# Reading a Binder Interface Swap by Swap: A Minibinder on a DNA-Repair Methyltransferase

The target is the methylphosphotriester-DNA–protein-cysteine S-methyltransferase from Bacillota, possibly one domain of it. The site poses a mixed chemical problem. Much of it is β-strand, where greasy isoleucines and broad tryptophans sit among acidic and basic side chains. A binder must cover the nonpolar patches while giving the nearby charges something suitable to face.

Both the structures and the outcomes below were computed by a prediction model; no assay has measured any of them.

Target sequence: MQTFRRIEVTKERQEDMTEKICSFWNYEKKDRPFNVLLAGVSYCDGTYRIERKPENLYSFEYIYSGKGMLVIDGQRLEPRAGDVYFLKRGIPHCYWSDEEEPWTKIWICFNGLMAEAMFSAYLDRTVYLMHNCDISGQMEALLQRLEQFDGDYDKMADETAVAVLEILQKLHNQGSSHTRTLPEQIKEWIDLHVEENVKLEQLCESLHYSRNHLINQFRNRYQITPYQYLREQKIEAAKRYLLYSGMSIQEIAERLSYTDENYFHSCFKEATGLTPGNFRKFGSVYPTEYGQKQ

Starting design: MSREEIIREAARIVDEVLEALGVPEEIREEYRRALEAIEDLDPMIEPLRFIVALAYQRHGATSEELRPAIELLQQA

Here is the predicted structure of the unmutated complex.
Amino acid sequence: MQTFRRIEVTKERQEDMTEKICSFWNYEKKDRPFNVLLAGVSYCDGTYRIERKPENLYSFEYIYSGKGMLVIDGQRLEPRAGDVYFLKRGIPHCYWSDEEEPWTKIWICFNGLMAEAMFSAYLDRTVYLMHNCDISGQMEALLQRLEQFDGDYDKMADETAVAVLEILQKLHNQGSSHTRTLPEQIKEWIDLHVEENVKLEQLCESLHYSRNHLINQFRNRYQITPYQYLREQKIEAAKRYLLYSGMSIQEIAERLSYTDENYFHSCFKEATGLTPGNFRKFGSVYPTEYGQKQ
Amino acid sequence: MSREEIIREAARIVDEVLEALGVPEEIREEYRRALEAIEDLDPMIEPLRFIVALAYQRHGATSEELRPAIELLQQA
Repeated sequence: MQTFRRIEVTKERQEDMTEKICSFWNYEKKDRPFNVLLAGVSYCDGTYRIERKPENLYSFEYIYSGKGMLVIDGQRLEPRAGDVYFLKRGIPHCYWSDEEEPWTKIWICFNGLMAEAMFSAYLDRTVYLMHNCDISGQMEALLQRLEQFDGDYDKMADETAVAVLEILQKLHNQGSSHTRTLPEQIKEWIDLHVEENVKLEQLCESLHYSRNHLINQFRNRYQITPYQYLREQKIEAAKRYLLYSGMSIQEIAERLSYTDENYFHSCFKEATGLTPGNFRKFGSVYPTEYGQKQ
Repeated sequence: MSREEIIREAARIVDEVLEALGVPEEIREEYRRALEAIEDLDPMIEPLRFIVALAYQRHGATSEELRPAIELLQQA
């Protein structure tokens, strides 16, 4: 399977652009739901430029290093280290490496109705670039299996289809996370952890942001701090426990990770205008959130 | 067609595709020299498969432009 790699076009005209390619085009079957046709690693140089007429293959390409440009489907995009870009059936494209920081990339090209269905199901029609989507491990494992091709193309193509689906699913899940704004991610995290003894520092570390940046982004969007929002969510949870459970006031305070019951009482009364005990007695009959704030 | 004729015809098709894409004569000559340096036609199929792949990946050929060469390789 190892392709001939020593055909270096010219050393005088090109920097050290090198390709490692597995080619399976001679095994393509018209009626297969999925064919893998090419895969490889390109060590591009500063002259690397592709302008292609409409093409019937799908590909995704992970950028290890460097930067460049992609013009596709009316978009002008800048794939760089850590990014994944996509080429889609029937869409003409032009892309090139930066002259001084050319790409090193790992890529795979495939076709078939299954490939079309996977792209349609897991990738928005308008998306051609995703930032900071590290699929290098999955791509390397796939390329290694392709290099070990033993002559059973149907088995290899089926296994490749599974690997491609897994990668697209991973990208889909990461894309959903990356399309939410930072304030929305903070809000979602708080909503999931309201009953825990959580600290904003844990969220900052998870999202790789400073505390001040996270606070400012959230305040700009929601007009309150994340700490204030968390306090409000604990009060809403307390209201539900007071109305719909038999838990004691002390049990509720402990469940919501208040340091002591007196502190819970003070927070609850400040937020609602009622003590927890009085809210249990009267809160379900009257809209306390609006009627008490006056 | 003999195996030799298949390989030479596939190489000719790739050269025409590269010429139409504006690939300089110097570069196309490098590809031709690489193929001609191989004396045994059985080993020559592997370099031709690689050159077809480079025409796509490095020079921007489409799979449809390369189809006639790919079909010849399927016969070899």

The starting design is a 76-residue helical minibinder that meets the target mainly through its third and fourth helices. On helix 3, binder F50 lay against target I7 and I21, while binder Y56 sat among several residues, including target W25 and L38. On helix 4, binder L66 and I70 also rested against W25. Each design below changed the baseline, meaning the best design so far, and replaced it only if it ranked better.

## 1. S63→D

Binder S63 opened helix 4. It lay against target W25 and made two hydrogen bonds to target E55, one from its backbone and one from its side chain. The swap put a negatively charged aspartate there.

This design ranked better than the starting one, so D63 was carried forward. In the model, D63 still touched W25 and also reached L57, and its side chain hydrogen-bonded to the backbone of E55 and N56. The cost was a negative charge close to that of E55. The likely benefit was the stronger polarity of aspartate, which suits exposed backbone, though two neighboring contacts from binder A61 and T62 disappeared.

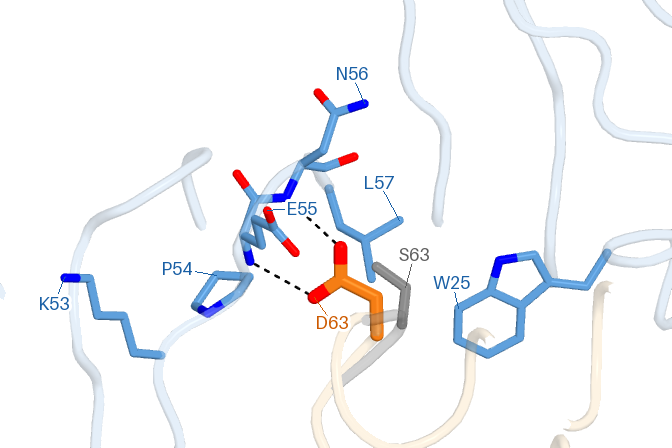
S63→D, with the old side chain in gray, the new one in orange, and target residues W25, K53, P54, E55, N56 and L57 in blue. Each close-up shows one of several predicted models, with close polar atoms joined by dashes; a bond that most other predictions lack is treated as absent in the text.

## 2. Y56→V

Binder Y56, on helix 3, was surrounded by target W25, L38, R52, L57 and C109. It also hydrogen-bonded to R52 through both its backbone and its side chain. The swap replaced this large aromatic residue with small, nonpolar valine.

Predicted affinity was far lower, and the baseline stayed as it was. The model did not settle on a trustworthy arrangement for the variant, so there are no new contacts to compare. A reasonable inference is that valine was too small to fill the space and had no polar group to offer R52.

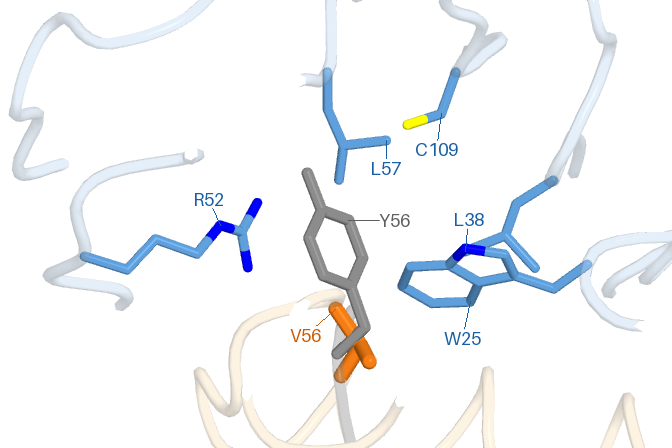
Y56→V, with the variant laid onto the earlier design's pose, near target W25, L38, R52, L57 and C109.

## 3. R58→M

Binder R58, near the end of helix 3, rested against target E19 and Y48. Methionine is also long and flexible, but it is nonpolar and carries no charge.

The swap was predicted to be very harmful, and R58 was kept. Yet M58 lay against the same two residues, E19 and Y48. The only listed loss was elsewhere, a hydrogen bond from binder Q57 to target S42. Contact alone therefore does not account for so large a drop. One possibility is that a greasy side chain is a poor partner for charged E19, where a polar one would be more at ease.

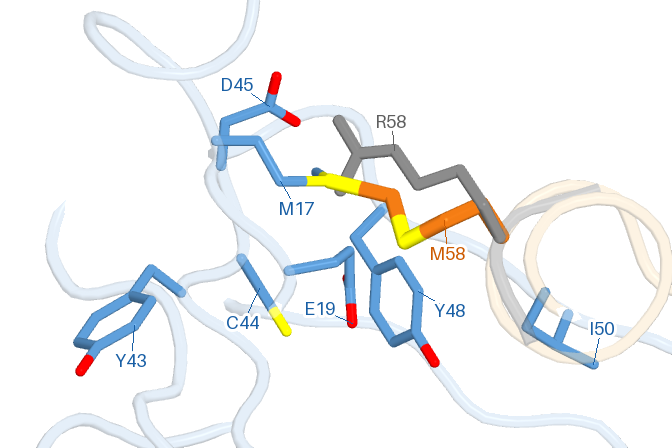
R58→M, with target M17, E19, Y43, C44, D45, Y48 and I50.

## 4. P24→S

Binder P24 sat in a loop and held no lasting contact with the target. The swap brought in serine, which is small and polar.

Computed binding was essentially unchanged, so the baseline kept P24. S24 only grazed target R13, while binder I27 gained a contact with target V9. Neither change seems to have mattered much, plausibly because so small a side chain offers little to the target.

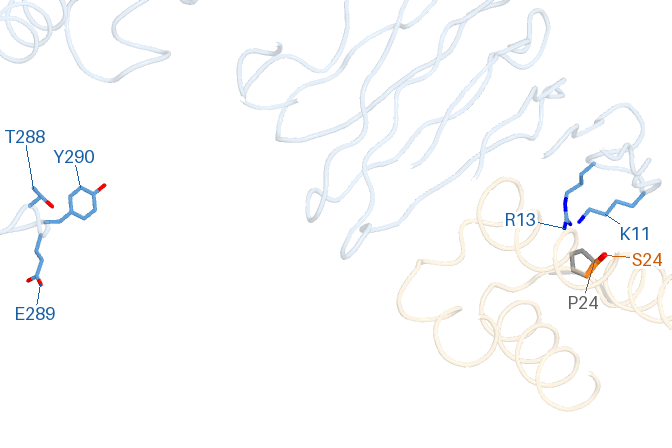
P24→S, with target K11, R13, T288, E289 and Y290.

## 5. P47→E

Binder P47 lay early in helix 3 and made no lasting contact with the target. Glutamate added a longer side chain and a negative charge.

This design ranked better, and E47 joined D63 in the baseline. The contacts do not explain why: E47 made no steady contact of its own, and binder R49 lost its hydrogen bond to target N26. The new charge might act over a longer distance, but that is only a guess.

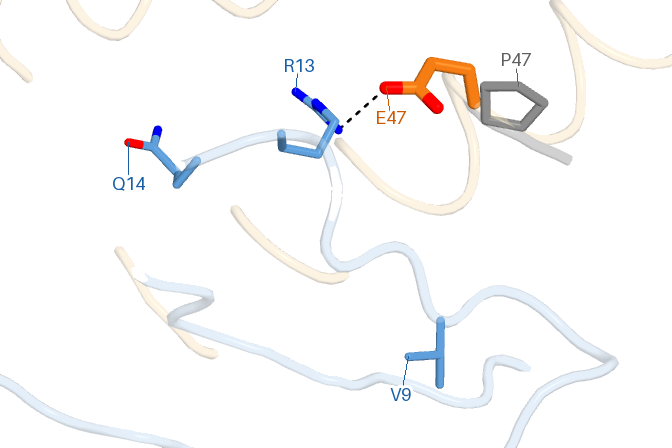
P47→E, with target V9, R13 and Q14.

## 6. E46→P/Q57→K/R67→Q

Three swaps came together. Binder E46, on helix 3, had no steady target contact. Binder Q57, on the same helix, hydrogen-bonded to target S42 through its side chain and to Y48 through its backbone, and lay against W107. Binder R67, on helix 4, formed a salt bridge with target E28.

The trio ranked about level with the baseline, and none of it was kept. P46 only brushed target M1. K57 kept the backbone bond to Y48 and the contact with W107, and gained a salt bridge with target E61, although its positive charge sat close to K105. Q67, now uncharged, lost the pairing with E28. One salt bridge gained and another lost may have roughly cancelled, but the trio cannot show what each swap did.

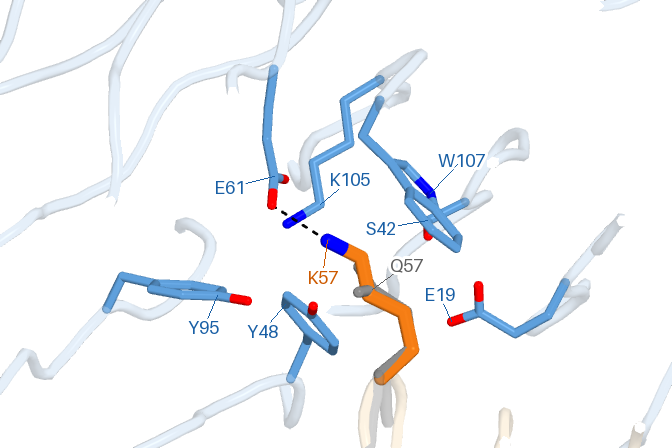
Q57→K, with target E19, S42, Y48, E61, Y95, K105 and W107.

## 7. E46→Q/T62→V/I70→A

Another trio changed three parts of the binder. E46 again began without steady contact. Binder T62, in the loop before helix 4, rested against target R52, K53 and E55. Binder I70, on helix 4, lay against target W25.

Together, the swaps were expected to hurt, and the baseline was unchanged. Q46 made only light contact with target V9 and K11. V62 kept all three of threonine's neighbors, and A70 still reached W25. Some contacts were even gained, including a salt bridge between binder E47 and target K11. Alanine's smaller nonpolar surface against W25 is one candidate for the loss, but the swaps were not tested separately.

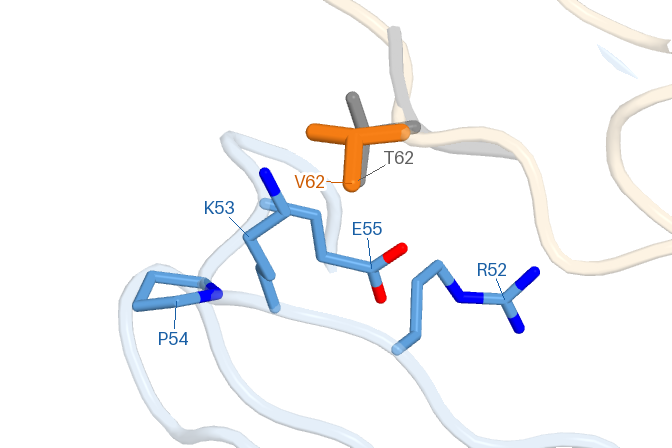
T62→V, with target R52, K53, P54 and E55.

## 8. E46→Y/A53→V/Y56→E

All three of these swaps were on helix 3. E46 had no steady contact, and binder A53 lay against target I21. Y56 rested against target W25, L38, R52, E55, L57 and C109, with a backbone hydrogen bond to R52 and a side-chain one to E55.

Computed binding fell sharply, and the baseline stayed put. Again the model gave no dependable arrangement, so the new contacts are unknown. The trio does not isolate a culprit. Still, valine at 56 had already done badly alone, and glutamate would put a negative charge in place of an aromatic ring, with acidic E55 nearby.

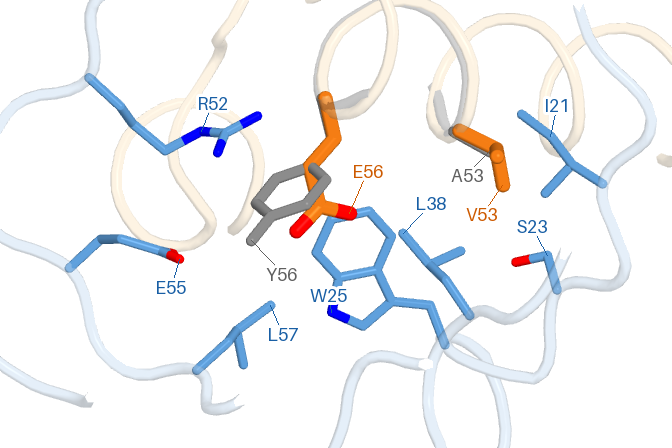
Y56→E and A53→V, with the variant laid onto the earlier design's pose, near target I21, S23, W25, L38, R52, E55 and L57.

## 9. L54→Y

Binder L54, on helix 3, lay against target E19 and I21. Tyrosine is larger, aromatic and partly polar.

The ranking hardly moved, and L54 stayed in the baseline. Y54 kept I21 but exchanged E19 for target R13. Around it, binder E30 gained a salt bridge with R13, binder Q57 reached I21, and binder F50 traded I21 for V9. The larger ring was apparently accommodated by a reshuffling of contacts with no clear net gain.

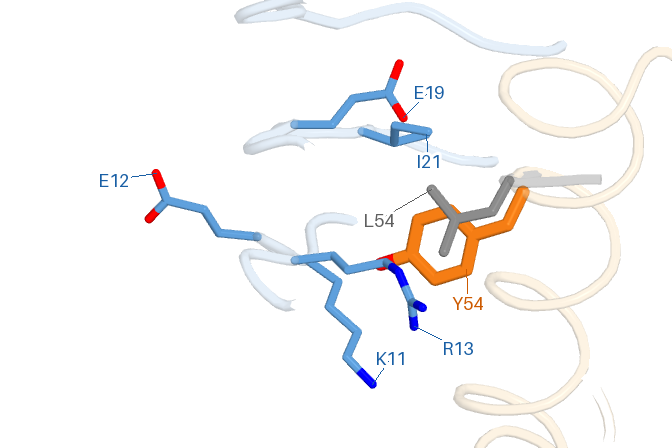
L54→Y, with target K11, E12, R13, E19 and I21.

## 10. M44→A/Q57→R/R58→Q

This trio also fell on helix 3. Binder M44 had no steady target contact. Q57 hydrogen-bonded to target S42 through its side chain and to Y48 through its backbone, and lay against W107. R58 made only slight contact with target E19, D45, Y48, R49 and I50.

The combination ranked better, and all three swaps entered the baseline. A44 remained out of contact. R57 kept its place against W107 and formed a salt bridge with target E61, despite the like charge of nearby K105. Q58 rested against E19. Opposite charges at R57 and E61 offer a plausible reason for the gain, but no single swap can claim it.

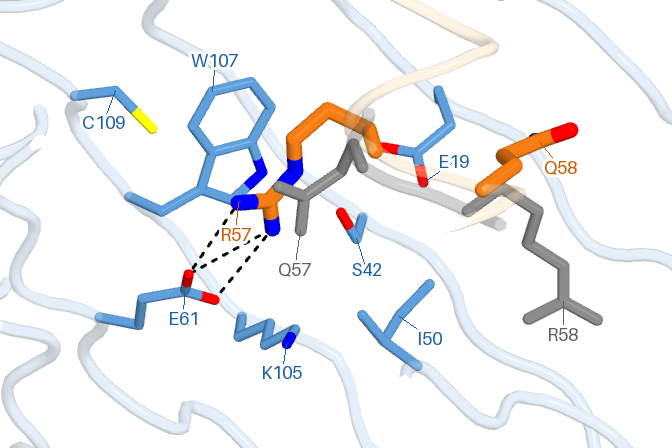
Q57→R and R58→Q, with target E19, S42, I50, E61, K105, W107 and C109.

## 11. L54→I

In the new baseline, binder L54 touched target I7 and E19. Isoleucine has the same number of carbons, but branches closer to the backbone.

The swap was predicted to be harmless, with no real gain either, so L54 remained. I54 kept both contacts and added I21. The two side chains are similar in size and greasiness, which fits the flat result.

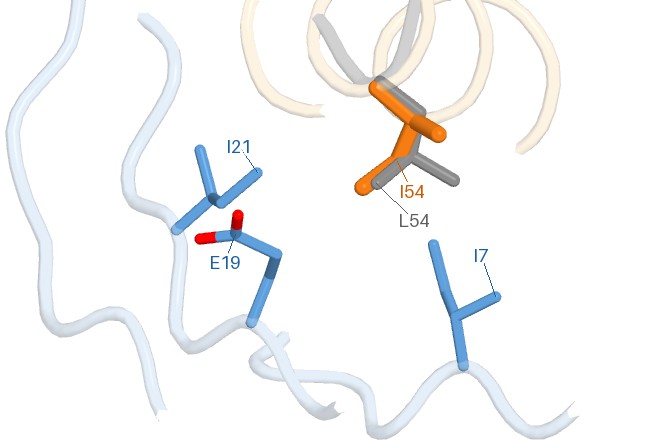
L54→I, with target I7, E19 and I21.

## 12. E30→N

Binder E30, on helix 2, only skimmed target T10. Asparagine is shorter and lacks the negative charge.

Predicted affinity stayed about the same, and E30 was retained. N30 had no steady contact. Elsewhere, binder F50 reached target V9 and binder D63 gained a hydrogen bond to W25, but these additions brought no clear benefit. With so little contact to begin with, the lost charge probably cost little.

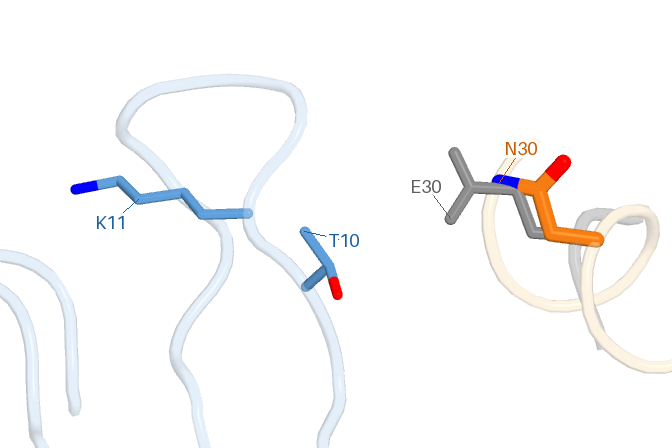
E30→N, with target T10 and K11.

## 13. E26→D

Binder E26, also on helix 2, made no steady contact with the target. Aspartate keeps the negative charge on a shorter side chain.

Computed binding barely changed, and the baseline kept E26. D26 made no steady contact either. The swap preserved the charge at a position that was not gripping the target, so a neutral result is unsurprising.

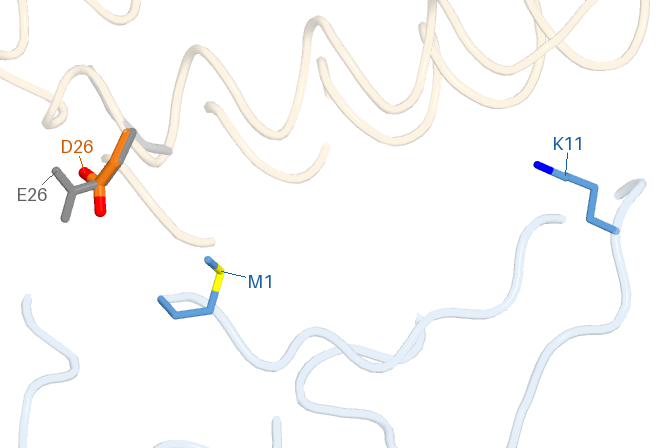
E26→D, with target M1 and K11.

## 14. F50→M

Binder F50, on helix 3, lay across target R5, I7 and I21. Methionine is nonpolar too, but flexible rather than aromatic.

This design ranked on a par with the baseline, which kept F50. M50 held on to I21 but lost R5 and I7. The shared nonpolar character of the two side chains may explain why the predicted cost was so small.

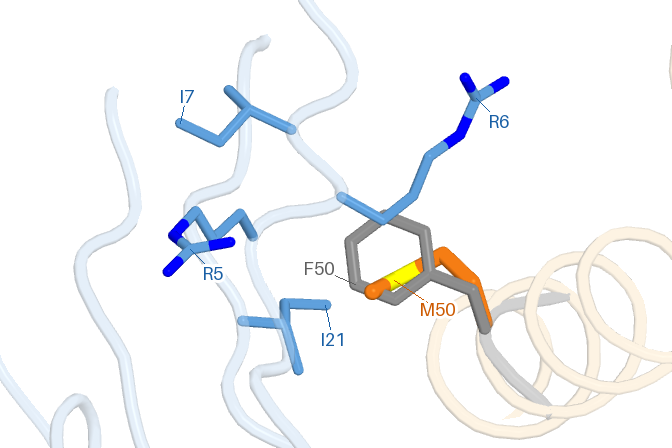
F50→M, with target R5, R6, I7 and I21.

## 15. L54→V

L54 still lay against target I7 and E19. Valine kept the greasy character but shortened the side chain.

The swap made no clear difference to predicted binding, and leucine stayed. V54 only lightly touched I21, while binder R57 gained a salt bridge with E19. That new pairing may have offset the smaller nonpolar contact.

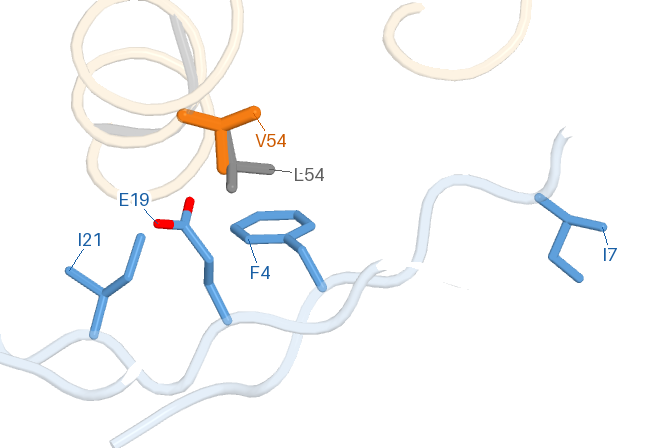
L54→V, with target F4, I7, E19 and I21.

## 16. L66→Y

Binder L66, on helix 4, rested against target W25. Tyrosine brought a larger, aromatic side chain with a polar hydroxyl.

This design ranked far worse, and L66 was kept. Y66 still lay against W25, and binder R49 even gained hydrogen bonds to target N26 and to the backbone of S23. Binder D63, however, lost its contact with W25. The list does not explain a drop this large; tyrosine's extra bulk may simply fit poorly here.

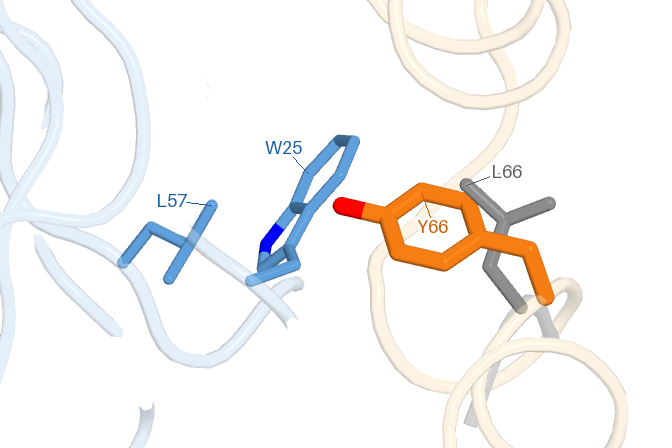
L66→Y, with target W25 and L57.

## The design that emerged

The best design was the baseline set by the M44→A/Q57→R/R58→Q trio. It also carries S63→D and P47→E, and its predicted binding is far better than that of the starting design.

Final design: MSREEIIREAARIVDEVLEALGVPEEIREEYRRALEAIEDLDPAIEELRFIVALAYRQHGATDEELRPAIELLQQA

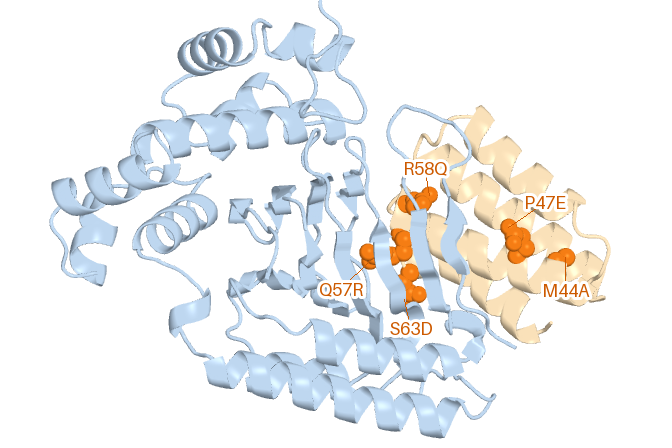
The whole final complex, with the target in pale blue, the binder in pale orange, and the side chains that differ from the start as orange spheres.

## What this target wants from a binder

The predictions favor a binder that covers target W25 with well-fitted side chains. Tyrosine at binder position 56 looks central: valine alone was very costly, and glutamate appeared in a trio that fared just as badly. Leucine suits position 66, where tyrosine brought a large predicted loss. Isoleucine at 70 also lies against W25, but the case against alanine there is weaker because it was tested only in a group.

Charged and polar groups matter around this greasy core. Aspartate at 63 is favored on its own, reaching the backbone of target E55 and N56. At 57, a long, positively charged side chain can pair with target E61 while lying against W107. Arginine came with a gain and lysine with no change, each in a trio, so its separate value is unsettled. Position 58, beside target E19, seems to prefer a polar residue: methionine was strongly disfavored, while glutamine was part of an improved trio. Glutamate at 47 is favored over proline, and in the final model it forms a salt bridge with target R5, although its contacts did not explain the gain when it was introduced.

Other positions are more forgiving. Position 54 accepted leucine, isoleucine, valine or tyrosine with little predicted change, and 50 accepted phenylalanine or methionine. The swaps tried at 24, 26 and 30 also mattered little.

The main things to avoid are losing the tyrosine at 56, forcing a bulkier ring into 66, and placing a purely greasy side chain at 58. A broader caution follows from the M58 and Y66 designs: keeping the same target neighbors does not guarantee that predicted binding will hold.